Mutations in an antibody Fv modelled against an archaeal GINS family protein

A lysine near the end of a target helix is the most distinctive residue of this site, lying within reach of both antibody chains. The same helix carries a cluster of acidic residues and exposed leucine, with strands and loops alongside. The target is a DNA replication complex GINS family protein from a Candidatus Aenigmatarchaeota archaeon, possibly a single domain of it. All structures and binding outcomes here are computed, not measured.

Target sequence: MLTFEMIRKFAHEEKTSSKLVELPKDFFKEVKDYLERKSQVERSKEDLWELESARMVLNDLLEMREKKILIAAFYYVKSGVKPENLIGAEKEFFKKVVESIKELREKRKEEMSDEKKNLTTVAFLESLPAFVGTDMKTYGPFNKGDIATLPEDVAELLLKKGVVRVVNG

Starting Fv: VH: QVQLKESGPGLVAPSQSLSITCTVSGFSLTSYWVHWVRQPPGKGLEWLGVIFRRGSTFYNSALMSRLSINRDNSKSQVFLKLNSLQTDDTAIYYCARLKLSETDGLDYWGQGTLVTVSA VL: DIQMTQSPASLSASVGETVTITCRASENILKSVAWYQHKQGKSPQLLVYNADNLEEGVPSRFSGSGSGTQFSLKINSLQPEDFGSYYCQHDLLFPFTFGGGTKLEIK

Folding the sequences together gives this model.
């Protein structure tokens, strides 16, 4: 049975540790039960102060854990070190943050790439079946008048064959 | 005077790798496309791949997992590498230049180099 | 991939005869066909490009024709030096596949 003193103890341990502290497996259920017990008891001044204080301490505890999960996700991407003591919804949150960091890093690589310099926009003068470009992507099929952006070496071949013309030039 | 010349290992054991060097003269690798073609004994010509004037490549799909083409423009050399050799990779290997002015046809060929894959 | 079906696979003819070799493409390749002669012990030699353009230095008895999916190489008045193997190749889209070849033998 969770008590106010136990909530304060967990919050203190979380504050003094650089890593996630072990919480009971059913911690969130125990918190729910605690808040229900305290809301149904006599409403003395002391009881109201304890309930309010418990809500503040609990919020602080959870916020400290959120910050640690963000940092753990960063180091997981960097070095592969897995965090311990994730509970409940924190496990799925950790996975989503890791995925988000990886997506950002991939997008930055794309933005710093010169890939667009190696492409040419053309209009088709003849119909062509689907084909694989030098970038291993599938293009087409195309009809007369279609416009596409092709790898420059493929565009060069098709220009020399007279089956496309350059657009925007 | 345009010339291409292949230099290869001659005899190679199965499961090893083949490396062939095509040395070119009379043209720049940055101005022309170089193709690789082989002919197994008693069979027809088989197109292997191309390296473009800008250095990108395209390969025969049946060989793509084992084949690579690279070059050294300063030495006027194109390299063919074929991994995980099998006895049916025995062939005469050619490098050839694409006729860039019309982008049609392979107008200059090396003399070819025979590679035998045998245990 | 675009396939080239070449026929006949072999052909016997006498000096002075006229012969025709055909290729069929599995897709419309416009006029994007090249023809090669390959004599044993030598490198392939370009004869015709873009279906009907004769390569410089090739005798005028060679001619190419066709567009779309049907292509032919014609050799008028065969000479002793014309015996050997002949290949078509398409060059519109990668990969640039060859036909199966035609072996032209003296009768």
């Amino acid at each position: 049975m969770l008590t106010f003193e136990m909530i304060r103890k967990f919050a203190h341990e979380e504050k003094t540790s650089s890593k996630l502290v072990e919480l009971p497996k059913d911690f969130f259920k125990e918190v729910k039960d605690y808040l229900e017990r305290k809301s149904q008891v006599e409403r003395s001044k002391e009881d109201l102060w304890e309930l309010e204080s418990a809500r503040m301490v609990l919020n602080d505890l959870l916020e400290m854990r959120e910050k640690k999960i963000l940092i753990a996700a960063f180091y997981y991407v960097k070095s592969g070190v897995k965090p311990e003591n994730l509970i409940g919804a924190e496990k799925e949150f950790f996975k989503k943050v890791v995925e988000s960091i990886k997506e950002l890093r991939e997008k930055r690589k794309e933005e710093m790439s010169d890939e667009k310099k190696n492409l040419t926009t053309v209009a088709f003068l003849e119909s062509l079946p689907a084909f694989v470009g030098t970038d291993m992507k599938t293009y087409g099929p195309f009809n007369k008048g279609d416009i596409a952006t092709l790898p420059e070496d493929v565009a060069e071949l098709l220009l020399k064959k007279g089956v496309v013309r350059v657009v925007n030039g | 005077q345009v010339q291409l010349k292949e230099s290869g290992p001659g005899l190679v054991a199965p499961s090893q790798s083949l490396s062939i060097t095509c040395t070119v003269s009379g043209f720049s690798l940055t101005s022309y496309w170089v193709h690789w073609v082989r002919q197994p004994p008693g069979k027809g010509l088989e197109w292997l791949g191309v390296i473009f004037r800008r250095g990108s490549t395209f390969y025969n799909s049946a060989l793509m997992s084992r084949l690579s083409i690279n070059r050294d423009n300063s030495k006027s050399q194109v390299f063919l590498k074929l991994n995980s050799l099998q006895t049916d990779d025995t062939a005469i290997y050619y490098c050839a230049r694409l006729k860039l002015s019309e982008t049609d046809g392979l107008d200059y060929w090396g003399q070819g180099t025979l590679v035998t894959v045998s245990a | 991939d675009i396939q080239m079906t070449q026929s006949p696979a072999s052909l016997s003819a006498s000096v002075g005869e006229t012969v025709t070799i055909t290729c069929r493409a599995s897709e419309n390749i416009l006029k994007s066909v090249a023809w090669y002669q390959h004599k044993q012990g030598k490198s392939p030699q370009l004869l015709v490009y873009n279906a009907d353009n004769l390569e410089e230095g090739v005798p005028s008895r060679f001619s190419g024709s066709g567009s779309g999916t049907q292509f032919s190489l014609k050799i008028n008045s065969l000479q002793p030096e014309d015996f050997g193997s002949y290949y078509c190749q398409h060059d519109l889209l990668f990969p640039f596949t060859f036909g199966g070849g035609t072996k032209l033998e003296i009768k």

Antibody residues are marked HC (heavy chain) or LC (light chain), and unmarked residues belong to the target. Numbering is sequential along each chain. The lysine above is Lys161. Each variant is built on and compared with the current lead, initially the starting Fv.

1. The predicted binding call for HC W33T + HC F52R + LC L30K is a large loss. In the current lead, HC Trp33 lies against Glu156 and Leu157, HC Phe52 against Thr134 and Asp153, and LC Leu30 against Glu126. The variant cannot be placed reliably on the target, so its contacts are unknown. Removing both aromatic rings plausibly costs much buried surface, although no single mutation can be blamed. None is kept.

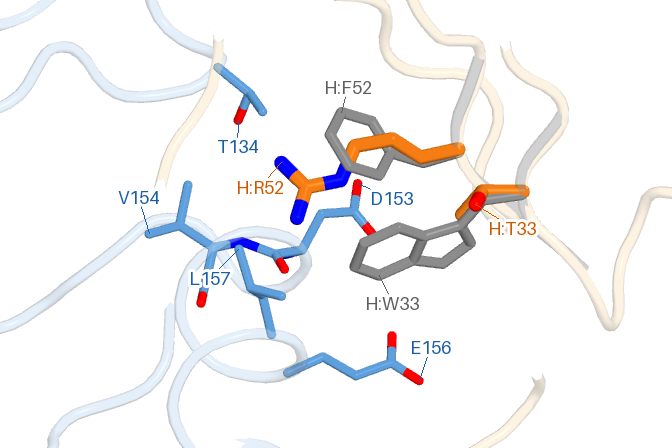
HC F52R and HC W33T near Thr134, Asp153, Glu156 and Leu157, with the variant laid onto the earlier pose; old side chains are gray, new ones orange and target residues blue. Here and below, any dashes link polar atoms that lie close in one sampled model; a bond that most other predictions lack is treated as absent in the text.

2. Against the current lead, HC R54V is predicted to leave the Fv a far poorer binder. HC Arg54, in CDR-H2, forms salt bridges with Glu152, Asp153 and Glu156. Valine is short and uncharged and can offer these carboxylates neither charge nor hydrogen bonds. This mutation alone leaves the model without a dependable pose, suggesting that the arginine anchors the interface. It is retained.

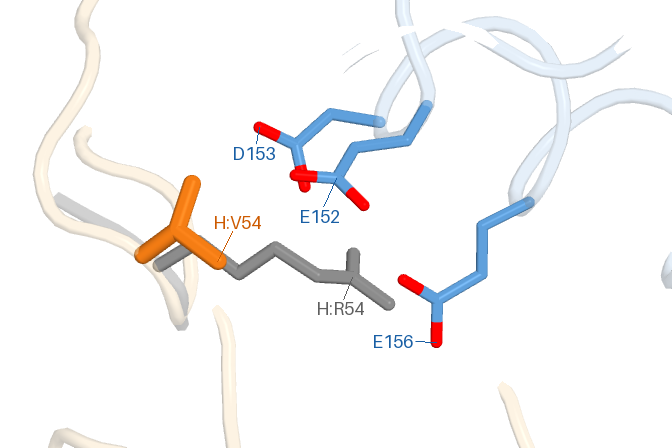
HC R54V beside Glu152, Asp153 and Glu156, with the variant superposed on the earlier pose.

3. For the HC S101G + LC L92F variant, binding probably deteriorates. LC Leu92 rests on Leu128 and Lys161, whereas the phenylalanine meets Leu128 and Val163. HC Ser101 only grazes Lys160, and the glycine grazes Lys102 instead. The whole pose shifts: HC Ser31 reaches Glu103 and HC Arg53 pairs with Glu106, but LC Leu30 leaves Glu126 and HC Lys99 approaches the like-charged Lys95. Either the bulkier ring or the more flexible CDR-H3 could drive this rearrangement. Both mutations are dropped.

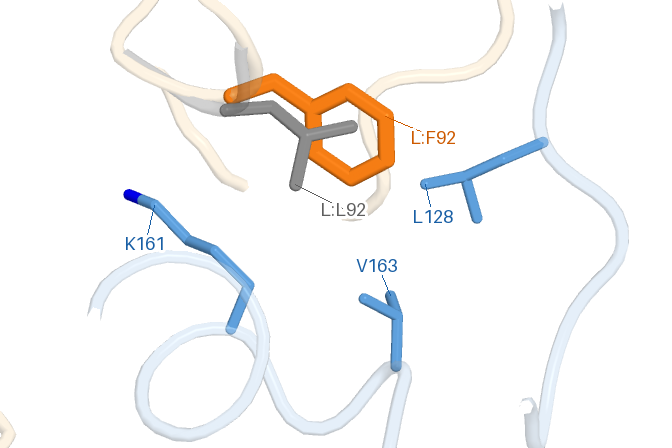
LC L92F with Leu128, Lys161 and Val163, the old binder laid onto the new pose.

4. LC E27I, in CDR-L1, has a roughly neutral influence on predicted binding. Glutamate and isoleucine both lie against Pro129, while LC Leu92 loses its contact with Leu128 in the variant. The proline contact appears to need neither a charge nor a more hydrophobic partner. The current lead is unchanged.

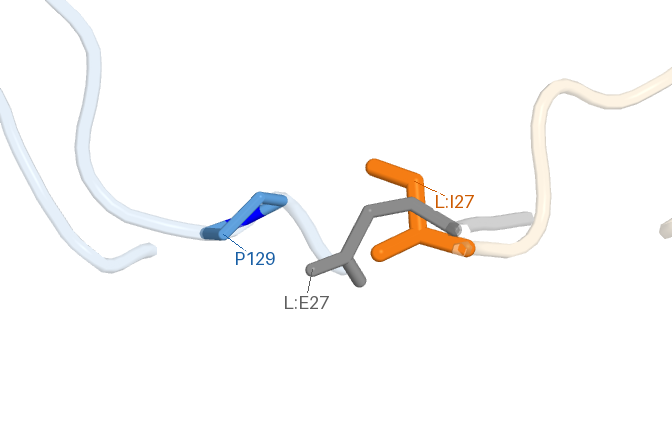
LC E27I next to Pro129, the old binder laid onto the new pose.

5. Introduced into the current lead, HC R54N + HC F58Y produces a predicted loss in binding. HC Asn54 hydrogen-bonds to Glu152 and Asp153, but the salt bridges of the arginine disappear. HC Tyr58 preserves the ring contacts with Val132 and Gly133, extends to Thr134 and hydrogen-bonds to the Val132 backbone. HC Leu100 also gains a backbone hydrogen bond with Lys160. Taken with variant 2, this suggests that a neutral polar residue only partly replaces the positive charge. The tyrosine is not tested alone, and neither mutation is kept.

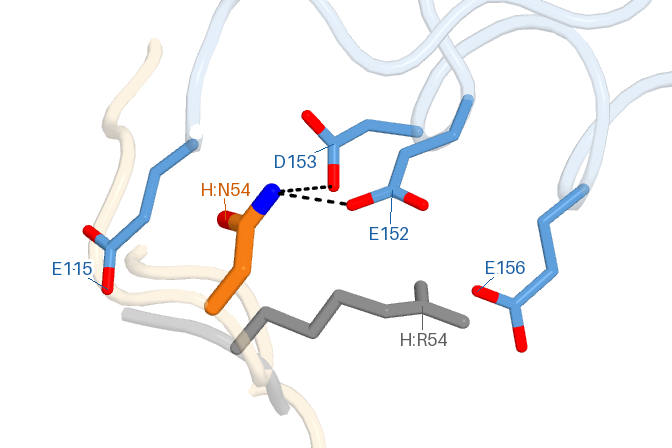
HC R54N among Glu115, Glu152, Asp153 and Glu156.

6. For HC F52M + HC S56D + HC S101K, the computed call is a large loss. No credible pose emerges. In the current lead, HC Ser56 hydrogen-bonds to Asp153, so an aspartate here would bring like charges together. A lysine at HC 101 could similarly be repelled by Lys160, and methionine lacks the flat ring that HC Phe52 presents to Thr134 and Asp153. Any of these may contribute, and all are discarded.

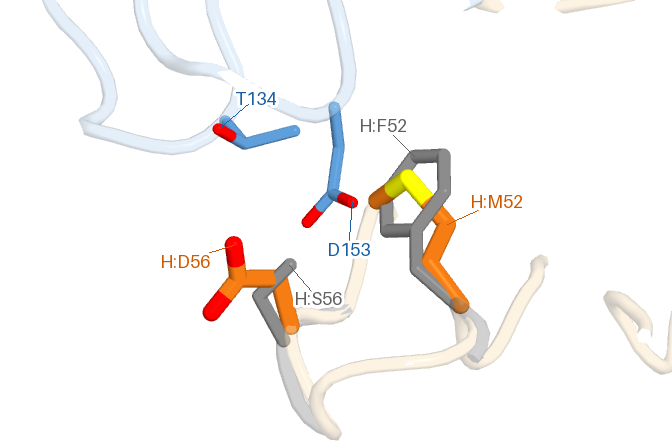
HC S56D and HC F52M near Thr134 and Asp153, with the variant laid onto the earlier pose.

7. HC F52R + HC R54Y + LC F94Y is expected to make the Fv a much poorer binder than the current lead. The variant removes the ring at HC 52 and the charge at HC 54, and adds a hydroxyl where LC Phe94 meets hydrophobic Leu157. Its placement is too uncertain to give contacts. An arginine at HC 52 apparently does not rescue the loss of HC Arg54 in this combination. The current lead stands.

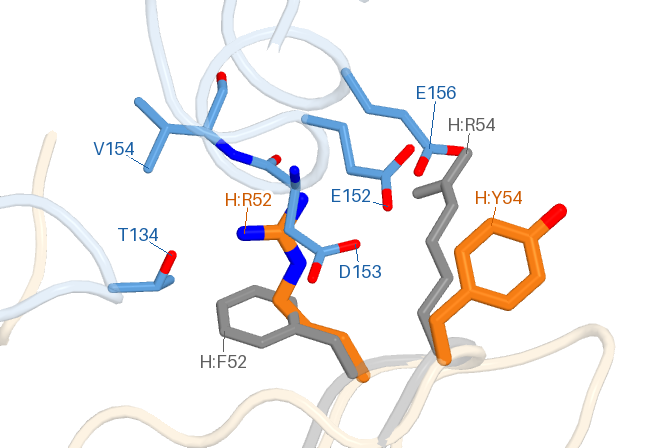
HC R54Y and HC F52R near Thr134, Glu152, Asp153 and Glu156, with the variant superposed on the earlier pose.

8. With LC S32Y, binding to the target probably improves. LC Ser32 touches Lys161. The tyrosine retains that contact, extends to Val163 and hydrogen-bonds to the Lys161 backbone, while LC Leu92 gives up its own contact with the lysine. A ring with a polar tip seems to suit this spot, where nonpolar side-chain surface adjoins an accessible backbone. The variant becomes the current lead.

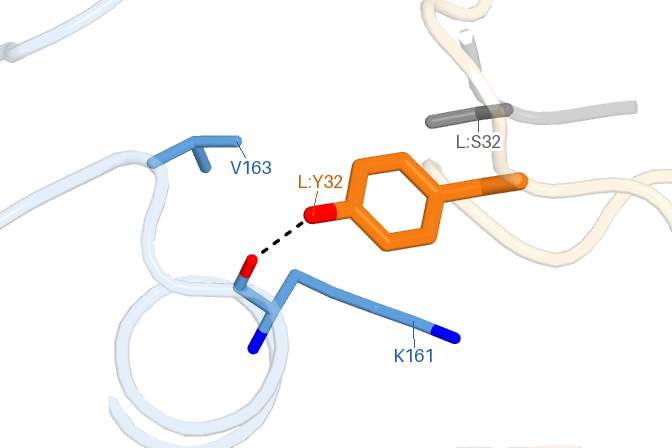
LC S32Y with Lys161 and Val163.

9. HC T103D + HC L106E, within CDR-H3, favors binding in the model. HC Thr103 contacts Lys160 and makes a backbone hydrogen bond with Lys161, whereas the aspartate lies against Tyr76 and hydrogen-bonds to it. HC 106 has no consistent target contact as either leucine or glutamate. Nearby, HC Trp33 and HC Ser101 now rest on Lys160, and HC Leu100 gains a backbone hydrogen bond with Lys161. The benefit may come from a reseated loop or from added negative charge near the lysines, but the two mutations are not separated. Both enter the current lead.

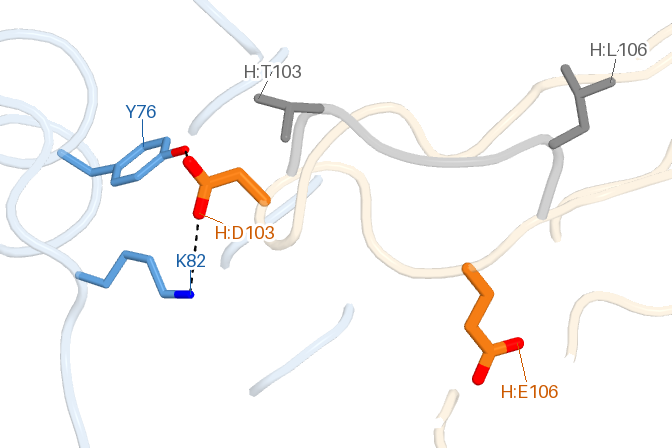
HC T103D and HC L106E with Tyr76 and Lys82, the old binder laid onto the new pose.

10. Introduced into the current lead, HC V34I + LC L30H + LC Y32S yields a computed gain in binding. LC His30 keeps the leucine's contact with Glu126, reaches Val163 and hydrogen-bonds to the Ser127 backbone. LC 32, back to serine, only brushes Lys161, and HC 34 has no stable target contact before or after. LC Asn50 now hydrogen-bonds to Lys161 and HC Arg54 to Asn118. In exchange, LC Asp91 loses its backbone hydrogen bond with Lys161, and HC Arg53 and HC Arg54 lose packing against Glu156 and Glu152, respectively. The histidine may take over the tyrosine's role at Val163, although its effect is not isolated. All three mutations are carried forward.

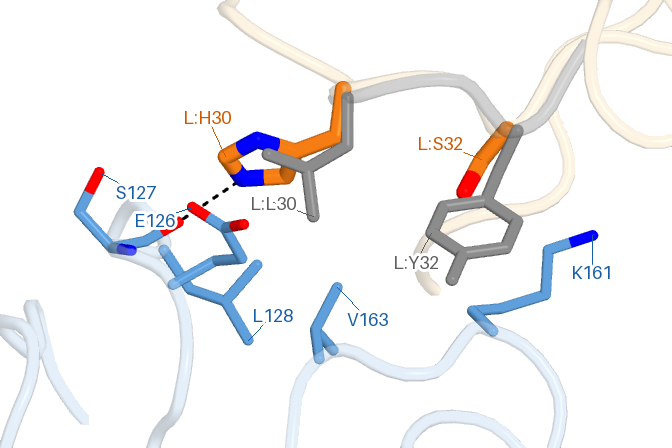
LC L30H and LC Y32S with Glu126, Ser127, Leu128, Lys161 and Val163, the old binder laid onto the new pose.

11. The predicted call for LC N50Y + LC F94H is a large loss. LC Tyr50 makes only marginal contact with Lys161, forfeiting the asparagine's hydrogen bond. LC His94, smaller and more polar than phenylalanine, scarcely reaches Leu157. LC Leu92 also leaves Val163 and HC Arg54 leaves Asn118. Added packing at Lys161 and Glu152 apparently does not compensate. Both mutations weaken a contact, so their shares are unknown, and neither is kept.

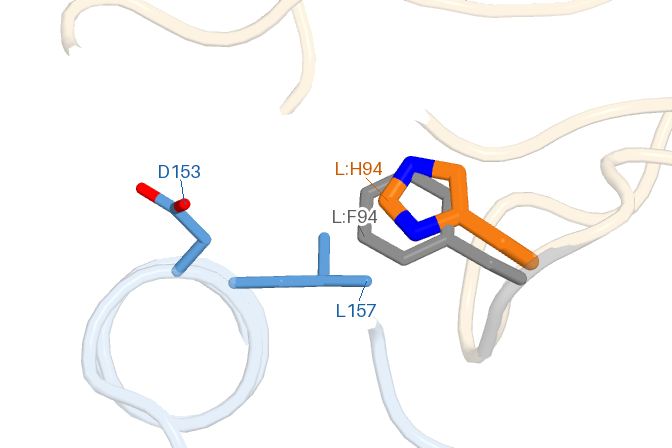
LC F94H beside Asp153 and Leu157.

12. Against the current lead, HC D104K is predicted to leave a far weaker binder. HC Asp104 forms a salt bridge with Lys160, whereas the lysine finds no lasting partner. HC Trp33 loses Lys160, HC Leu100 loses its backbone hydrogen bond with Lys161, and HC Arg54 loses Asn118, although HC Ser101 gains a hydrogen bond to Lys161. Reversing the charge beside two target lysines probably replaces attraction with repulsion and unsettles CDR-H3. The aspartate stays.

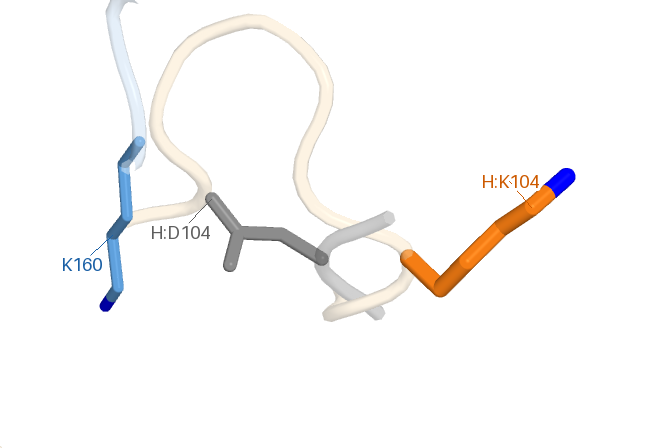
HC D104K with Lys160.

13. For the LC S32Q variant, binding probably declines. Glutamine lies along Lys161 and hydrogen-bonds to it, a closer engagement than the serine makes. However, the hydrogen bonds from LC Asn50 to Lys161 and from HC Arg54 to Asn118 are lost. The glutamine may simply displace an existing partner of the lysine, without reaching Val163 as the tyrosine of variant 8 does. Serine is retained.

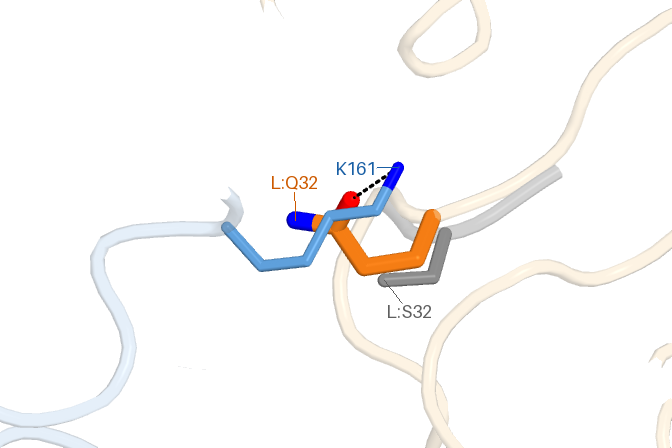
LC S32Q with Lys161, the old binder laid onto the new pose.

14. LC L92P, within CDR-L3, strongly disfavors predicted binding. LC Leu92 sits against Leu128 and Val163, and with proline the model finds no reliable pose. Proline shortens the hydrophobic reach and constrains the backbone, which could also disturb the neighboring LC Asp91, LC Leu93 and LC Phe94. The mutation is not adopted.

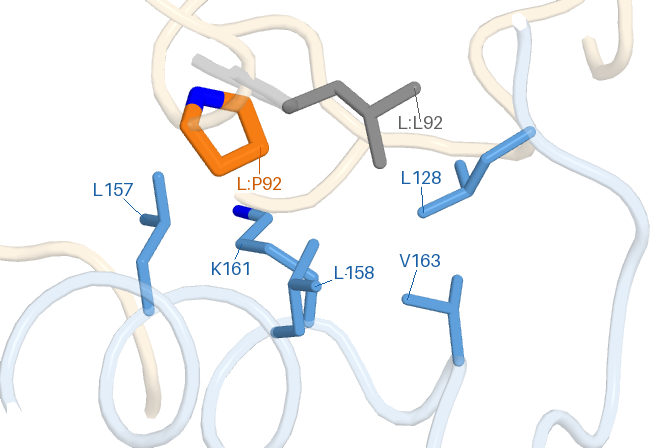
LC L92P near Leu128, Leu157, Leu158, Lys161 and Val163, with the variant laid onto the earlier pose.

The best design overall is variant 10, which differs from the start by HC V34I + HC T103D + HC L106E + LC L30H. It is predicted to bind far better than the starting Fv, and its interface is modelled with confidence.

Final Fv: VH: QVQLKESGPGLVAPSQSLSITCTVSGFSLTSYWIHWVRQPPGKGLEWLGVIFRRGSTFYNSALMSRLSINRDNSKSQVFLKLNSLQTDDTAIYYCARLKLSEDDGEDYWGQGTLVTVSA VL: DIQMTQSPASLSASVGETVTITCRASENIHKSVAWYQHKQGKSPQLLVYNADNLEEGVPSRFSGSGSGTQFSLKINSLQPEDFGSYYCQHDLLFPFTFGGGTKLEIK

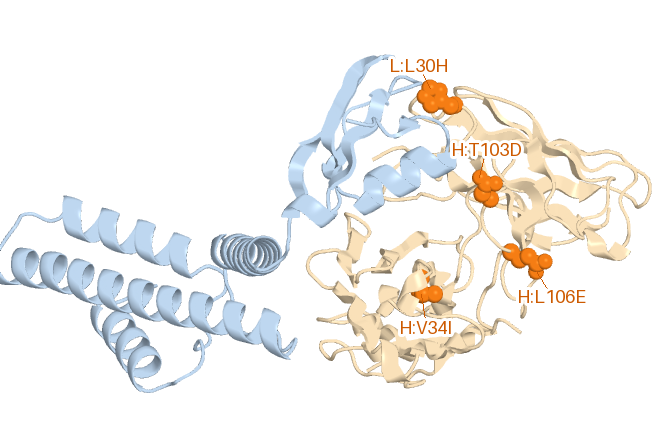
The final complex, with the target pale blue, the binder pale orange and side chains that differ from the start shown as orange spheres.

The predictions favor a binder that matches both charged regions of the target helix. The acidic region takes arginines, HC Arg54 at Glu152 and HC Arg53 at Glu156, with the small hydroxyl of HC Ser56 at Asp153. The lysines take acidic and polar partners: HC Asp104 at Lys160, and LC Asp91, LC Asn50 and the HC Leu100 backbone at Lys161. Between these regions, the favored design covers Leu157 with HC Trp33, LC Phe94 and LC Phe96, and the Thr134 area with HC Phe52 and HC Phe58, although most of these rings are changed only in combination and LC Phe96 not at all.

At the edge, the models favor leucine at LC 92 against Leu128 and Val163, and a ring from CDR-L1 that reaches Val163 and hydrogen-bonds to the target backbone, as LC His30 does. LC 27 tolerates glutamate or isoleucine. The predictions argue against removing the charge at HC 54, reversing it at HC 104, placing proline at LC 92, and adding a contact to Lys161 at the expense of an existing hydrogen bond.